The target is a DUF5751 domain-containing protein from Stygiolobus.

Target sequence: MKALLVLVAMKDENLEKTFRKVFADVRSSGSKKAFINVISEQPFHKVVDYIREPMLDNIDIGYELFLWKRDDIAKVVEENSKKEFDGVLLYCDSENRVLIEKLFSQLPNNIRANLLKDNCRNPSV

Starting antibody Fv, with heavy (HC) and light (LC) chains each numbered sequentially: VH: EVQLVESGGGLVQPGGSLRLSCAASEITSSRYLMRWVRQAPGKGLEWVSDILNPVNTFYADSVKGRFSISRDNSKNTMYLQMSDLRAEDTAVYYCARTNFGRGLSTDVWGQGTTVTVSS VL: DIQMTQSPASLSASVGDRVTISCQASQDVGKYLNWYQHKPGRAPKLLIFDASRLYTGVPSRFSGSGSGTHFTLTISSLQPEDIATYYCLQDFLIPSTFGGGTKVEIK

Computed backbone of the complex, before any changes:
Amino acid sequence: MKALLVLVAMKDENLEKTFRKVFADVRSSGSKKAFINVISEQPFHKVVDYIREPMLDNIDIGYELFLWKRDDIAKVVEENSKKEFDGVLLYCDSENRVLIEKLFSQLPNNIRANLLKDNCRNPSV
Amino acid sequence: EVQLVESGGGLVQPGGSLRLSCAASEITSSRYLMRWVRQAPGKGLEWVSDILNPVNTFYADSVKGRFSISRDNSKNTMYLQMSDLRAEDTAVYYCARTNFGRGLSTDVWGQGTTVTVSS
Amino acid sequence: DIQMTQSPASLSASVGDRVTISCQASQDVGKYLNWYQHKPGRAPKLLIFDASRLYTGVPSRFSGSGSGTHFTLTISSLQPEDIATYYCLQDFLIPSTFGGGTKVEIK
């Protein structure tokens, strides 16, 4: 595997736990790179504070971080349609399930065909 | 050890344009928020712009619509395209790196490049 | 926008004196407050991050305290090389904002 697309839409208090799961799943996939997209209405630096420790513990993984608002779905699709992915990982809570499903459905078929994990059906929180 | 070097400053007339460059000695990844900070003569430090990636860019209200930040990770270089320059844009411009792992702290700075906007 | 008010704007002190600089935020910034030293013709230098954490290589005479809206930078024994302007910076909300600076001089 060369690169993973990761989509995250979670309440703030669950972001740290979710990112630890993301990095565990990236490692188990054998991928060396992940494009991590976080959809949140929170201030940028507050989001970063929640994910900082998981990111520090996983600096050996080649990740790129993208921060989006809920109104940015078209931009998320456009940005990620420029890239090739060998897998897609989804993480959301119940409040954000419809958002992630809508976003995923708008991705090109070649990306959608590579869904590896859907953690929106049974969110740990 | 990363080092940042700014270039592209100079004298320009009001309404003119300049492009500043910030060259890094090591690979700049999207894990580093890159930053422009300026200091006008006799004034304090002022945040100008941040970039995480091409779609996560942020600007001070004083420069929105006139300045554009970009980065080319293949060249380890960040840019600040300045347009419609005004006298109040006269300053030393510093590029800087913000490390997520150090409390989102701006820990590496360049030496600065001077922009002078005058008739 | 979050406004950062530093005081004093300037001070003079003797070598060996304890110096305290304060920074007030217009709203709660949690711990997202950094302190910088800036000397003319030089790049700014990070001293303190996360309100109270000493940056690598910074002398232990520098310390920071506070959270929320009120923060201090302390120099326990002022040295000649500490002549500079000191800035606080909040990095909680965009736009990130600096305090107005505190110029420190030796008597």

All structures and binding outcomes here come from computation; none has been measured.

## Mutant 1: HC L52G

HC L52G is predicted to diminish binding sharply. In the parent, the best design so far, this CDR-H2 leucine rests against target F44, L65 and L67. With glycine, the model cannot place the antibody reliably. Removing the side chain probably strips away an important hydrophobic anchor, so the parent stays.

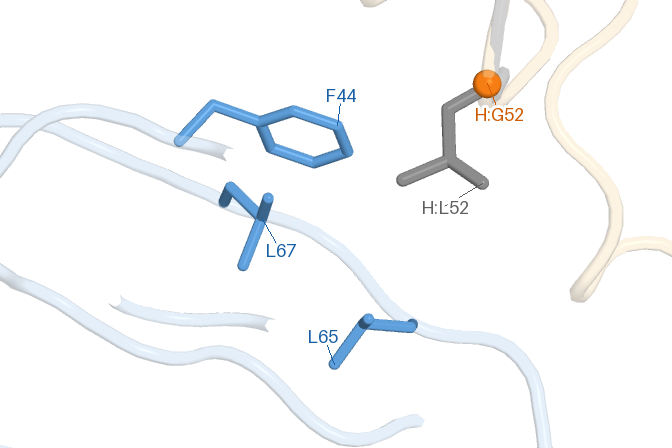
HC L52G laid onto the parent's pose near target F44, L65 and L67, with the old side chain gray, the new residue orange and the target blue. Throughout, dashed lines are the polar contacts of just the one model drawn; the text follows the consensus of the predictions, so the two can differ.

## Mutant 2: HC L52N and HC L104I

With HC L52N and HC L104I together, the antibody is far less likely to bind, by the model. No dependable pose emerges. Asparagine puts a polar amide where leucine met a hydrophobic patch, while isoleucine reshapes a CDR-H3 side chain that lay against target H45 and V48. Mutant 1 casts suspicion on HC 52, but this pair cannot separate the effects. Both mutations are dropped.

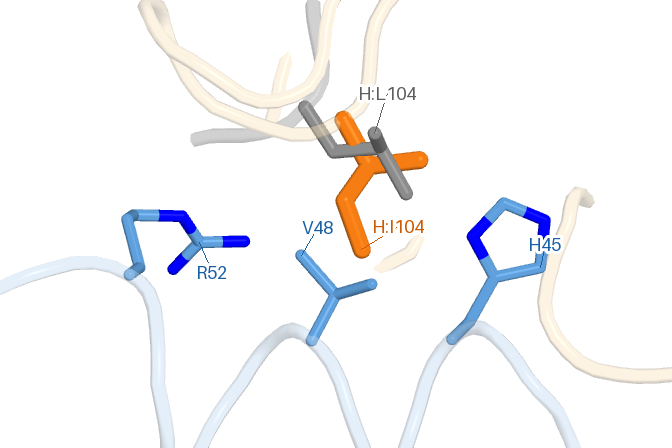
HC L104I beside target H45, V48 and R52.

## Mutant 3: HC F100L

HC F100L leaves predicted binding about the same. The CDR-H3 phenylalanine reaches target F44, V48, M55 and L65, whereas leucine keeps only V48. New contacts elsewhere may compensate: HC F58 meets target F44, and HC R31 hydrogen-bonds to the backbone of target I61. The ring appears dispensable, but the parent is retained.

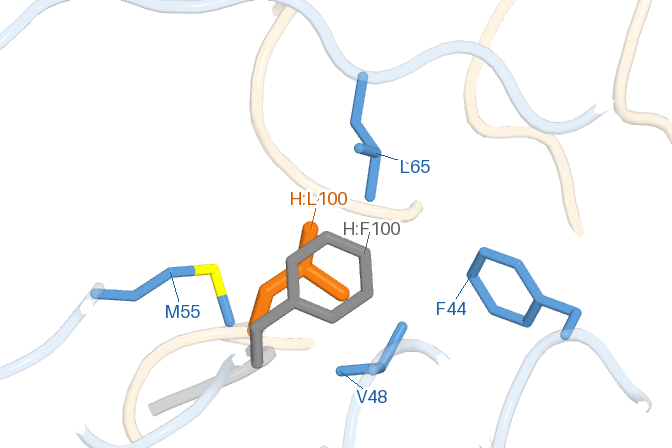
HC F100L among target F44, V48, M55 and L65.

## Mutant 4: HC G101L

HC G101L is predicted to boost binding. Glycine at this CDR-H3 position only grazes target L56, while leucine lies against both M55 and L56, plausibly burying hydrophobic surface that was left uncovered. HC R31 also gains contact with target I59 and a hydrogen bond to the I61 backbone. This mutant becomes the parent.

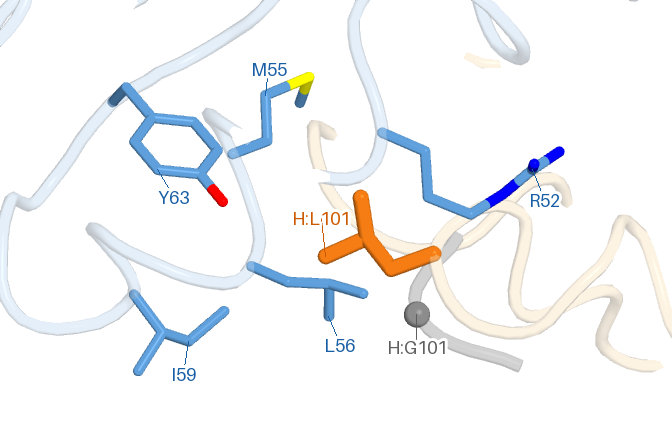
HC G101L with target M55, L56 and I59.

## Mutant 5: HC R31L

The model finds HC R31L roughly as likely to bind as the parent. In CDR-H1, arginine hydrogen-bonds to the backbone of target I59 and I61 and leans on I59 and Y63. Leucine offers only nonpolar contact, with M55 and I59. Hydrophobic burial may offset the lost bonds, or those bonds may be worth little. Arginine stays.

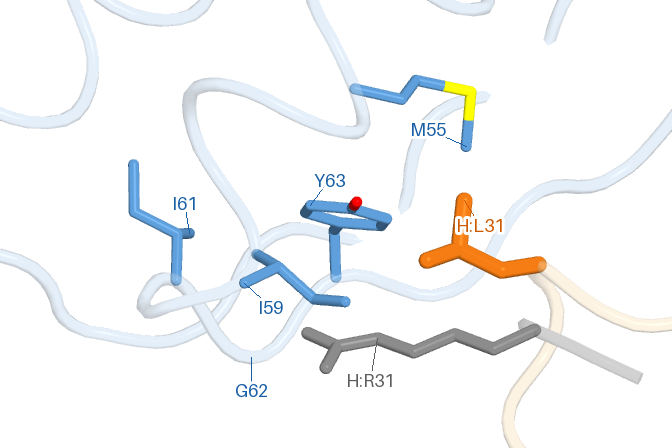
HC R31L near target M55, I59, I61 and Y63.

## Mutant 6: HC L104N

HC L104N makes little difference to predicted binding. Asparagine preserves leucine's contact with target H45 and adds hydrogen bonds to the H45 backbone and to D49 and R52. Elsewhere, LC Y32 gains target K46, while HC N56 stops resting on target L67. Polar groups must give up water to bond with each other, which may explain why there is no net gain. The mutation is not kept.

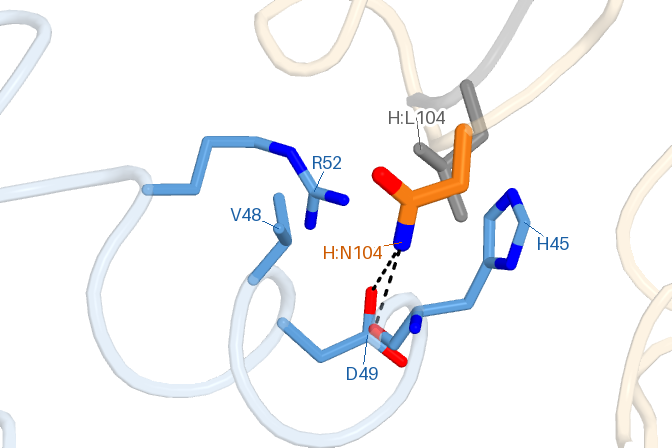
HC L104N alongside target H45, D49 and R52.

## Mutant 7: LC S96Q

LC S96Q is predicted to diminish binding. This CDR-L3 serine makes no consistent contact with the target, yet glutamine leaves the model unsure of the pose. The contacts do not explain the loss, though a longer side chain might crowd neighboring loops. Serine is retained.

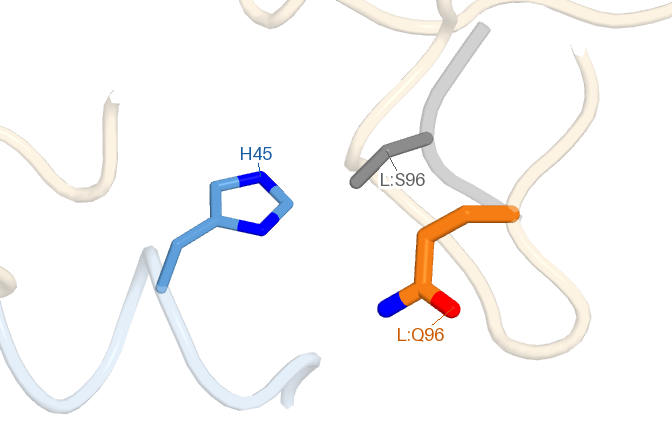
LC S96Q with target H45.

## Mutant 8: HC R31W

With HC R31W, predicted binding is essentially unchanged. Tryptophan covers target I59 and Y63, as arginine does, but lacks its hydrogen bonds to the target backbone. Charged, aliphatic and aromatic side chains now perform alike here, suggesting a permissive position. The parent stands.

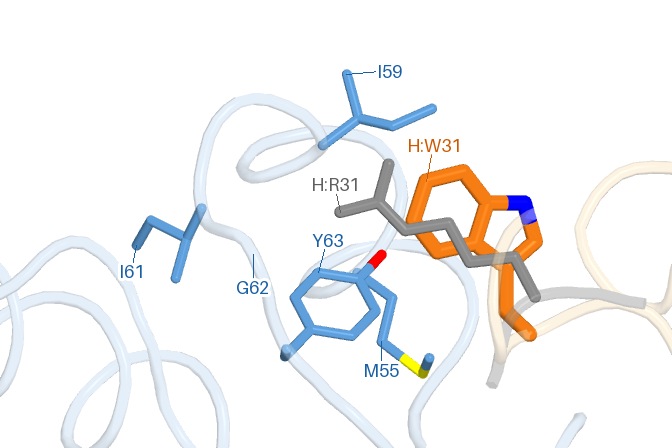
HC R31W next to target I59, I61 and Y63.

## Mutant 9: HC F100L and LC F92L

Combining HC F100L with LC F92L makes the antibody more likely to bind, by the model. In this parent, HC F100 contacts target V48, M55 and L65, and its backbone hydrogen-bonds to target R52. Leucine instead sits against F44 and V48. In CDR-L3, LC F92 merely brushes target P43 and H45, whereas leucine settles against K46, whose long hydrocarbon stem can suit a nonpolar partner.

HC F100L was neutral in an earlier parent, which hints at a role for LC F92L, but the two may cooperate. Both are carried forward.

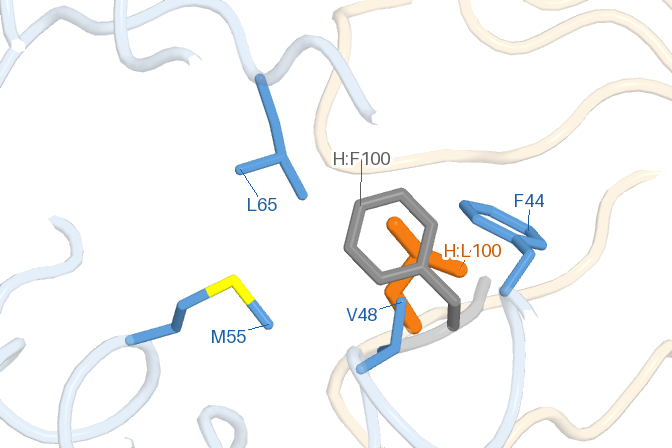
HC F100L with target F44, V48, M55 and L65.

## Mutant 10: HC L104I and LC G30E

The pair HC L104I and LC G30E is predicted to boost binding. HC 104 loses its hold on target H45 and V48, while LC Y32 picks up H45. In CDR-L1, glycine has no lasting target contact, but glutamate lies along target K46 and forms a salt bridge with it.

That charge pairing is a plausible source of the gain, although neither mutation is tested alone. Tolerance of isoleucine here also points toward HC L52N as the problem in mutant 2. Both mutations join the parent.

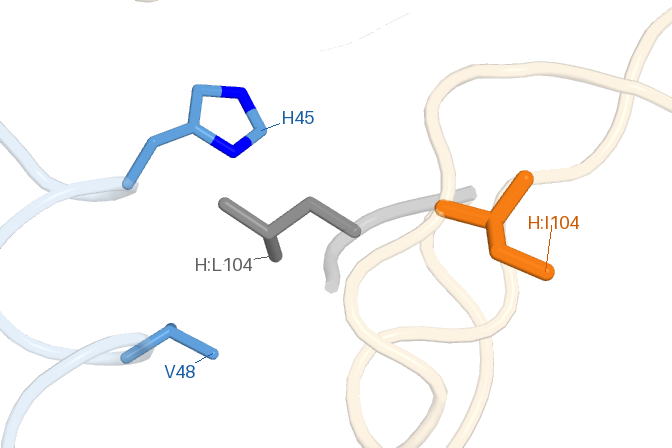
HC L104I near target H45 and V48.

## Mutant 11: HC L101E

HC L101E leaves the antibody less likely to bind, by the model. Leucine spans target M55, L56 and I59, while glutamate touches only L56. A carboxylate is probably a poor match for this nonpolar surface. HC R31 regains a hydrogen bond to the target I59 backbone, but LC Y32 loses target H45, and LC R53 comes near the similarly charged target R52. Leucine stays.

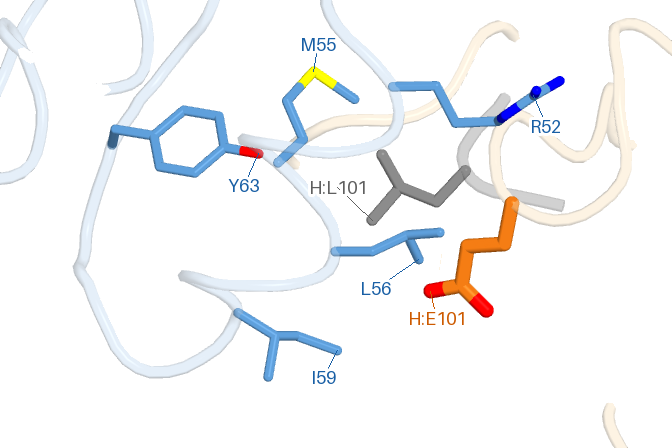
HC L101E facing target M55, L56 and I59.

## Mutant 12: HC V55A and HC L100D

Together, HC V55A and HC L100D are predicted to diminish binding. Alanine in CDR-H2 keeps valine's partners, target F66, W68 and E79. Aspartate, however, gives up leucine's contacts with target F44 and V48 and its backbone hydrogen bond to R52, which it now scarcely reaches. LC E30 also lies less closely against target K46.

Placing a charge at a hydrophobic site seems the likelier cause, though the smaller alanine may contribute. Neither mutation is adopted.

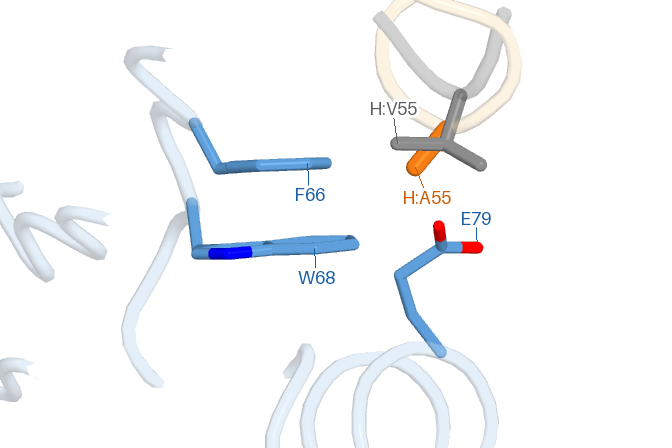
HC V55A beside target F66, W68 and E79.

## Mutant 13: HC R31I and HC L101G

By the model, the mutant carrying HC R31I and HC L101G is less likely to bind. Isoleucine trades arginine's contact with target I59 for M55 and Y63. Glycine surrenders leucine's cover of target M55, L56 and I59, only skimming R52 and L56, and HC L100 loses its backbone bond to target R52. Since HC 31 tolerated other substitutions, undoing the leucine from mutant 4 is the probable cause. The parent is kept.

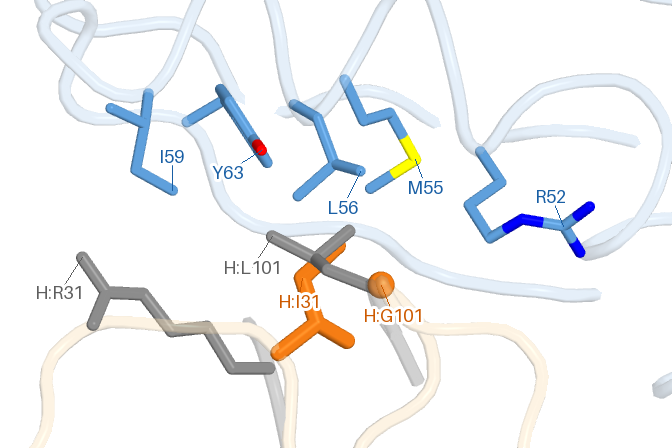
HC L101G and HC R31I with target M55, L56, I59 and Y63.

## Mutant 14: LC I94Y

LC I94Y is predicted to boost binding. Isoleucine at this CDR-L3 position has no stable target contact, whereas tyrosine reaches target F44. Pairing the two aromatic side chains apparently outweighs the loss of contact between HC L52 and target L67. Tyrosine is kept.

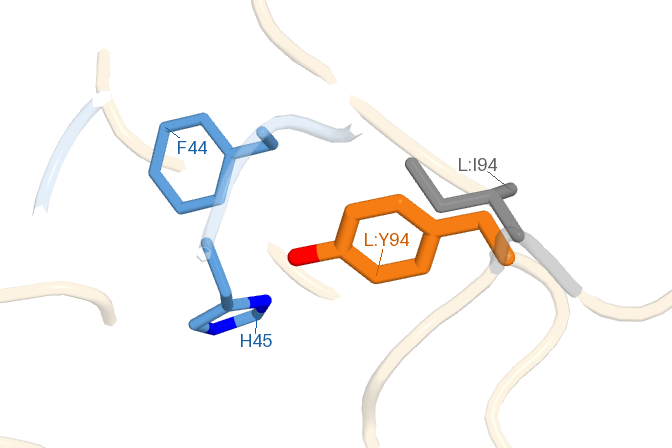
LC I94Y with target F44 and H45.

## What the target wants from a binder

Mutant 14 is the best design overall, carrying HC F100L, G101L and L104I with LC G30E, F92L and I94Y. The model places it confidently and finds it far more likely to bind than the starting antibody.

Final sequence: VH: EVQLVESGGGLVQPGGSLRLSCAASEITSSRYLMRWVRQAPGKGLEWVSDILNPVNTFYADSVKGRFSISRDNSKNTMYLQMSDLRAEDTAVYYCARTNLLRGISTDVWGQGTTVTVSS VL: DIQMTQSPASLSASVGDRVTISCQASQDVEKYLNWYQHKPGRAPKLLIFDASRLYTGVPSRFSGSGSGTHFTLTISSLQPEDIATYYCLQDLLYPSTFGGGTKVEIK

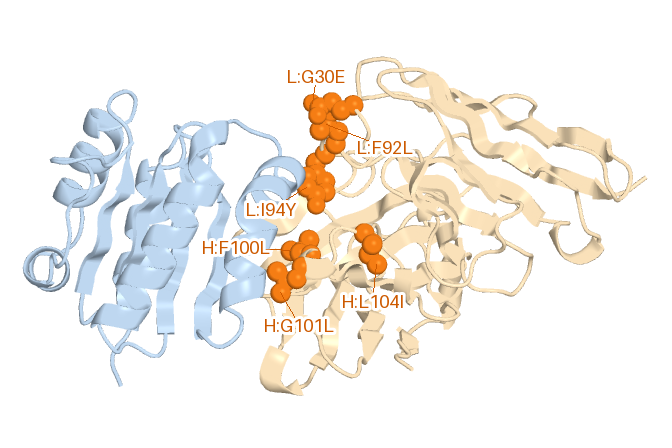
The final complex, with the target pale blue, the antibody pale orange and side chains that differ from the start as orange spheres.

The predictions favor hydrophobic cover of two target patches. Around target F44 and V48, they support leucine at HC 52, leucine or phenylalanine at HC 100, and tyrosine at LC 94. Across target M55, L56 and I59, they prefer leucine at HC 101. At target K46, glutamate at LC 30 and leucine at LC 92 appear useful, though each arrived with another mutation.

Hydrogen bonds complete the modelled interface, but their value is untested: HC N53 and N56 bond to the backbone of target L65 and L67, LC Y32 to target D49, and the LC D91 backbone to target H45. HC 31 and HC 104 accept varied side chains.

The predictions argue against glycine at HC 52, glycine or glutamate at HC 101, and glutamine at LC 96. On the weaker evidence of paired mutations, they also disfavor asparagine at HC 52 and aspartate at HC 100.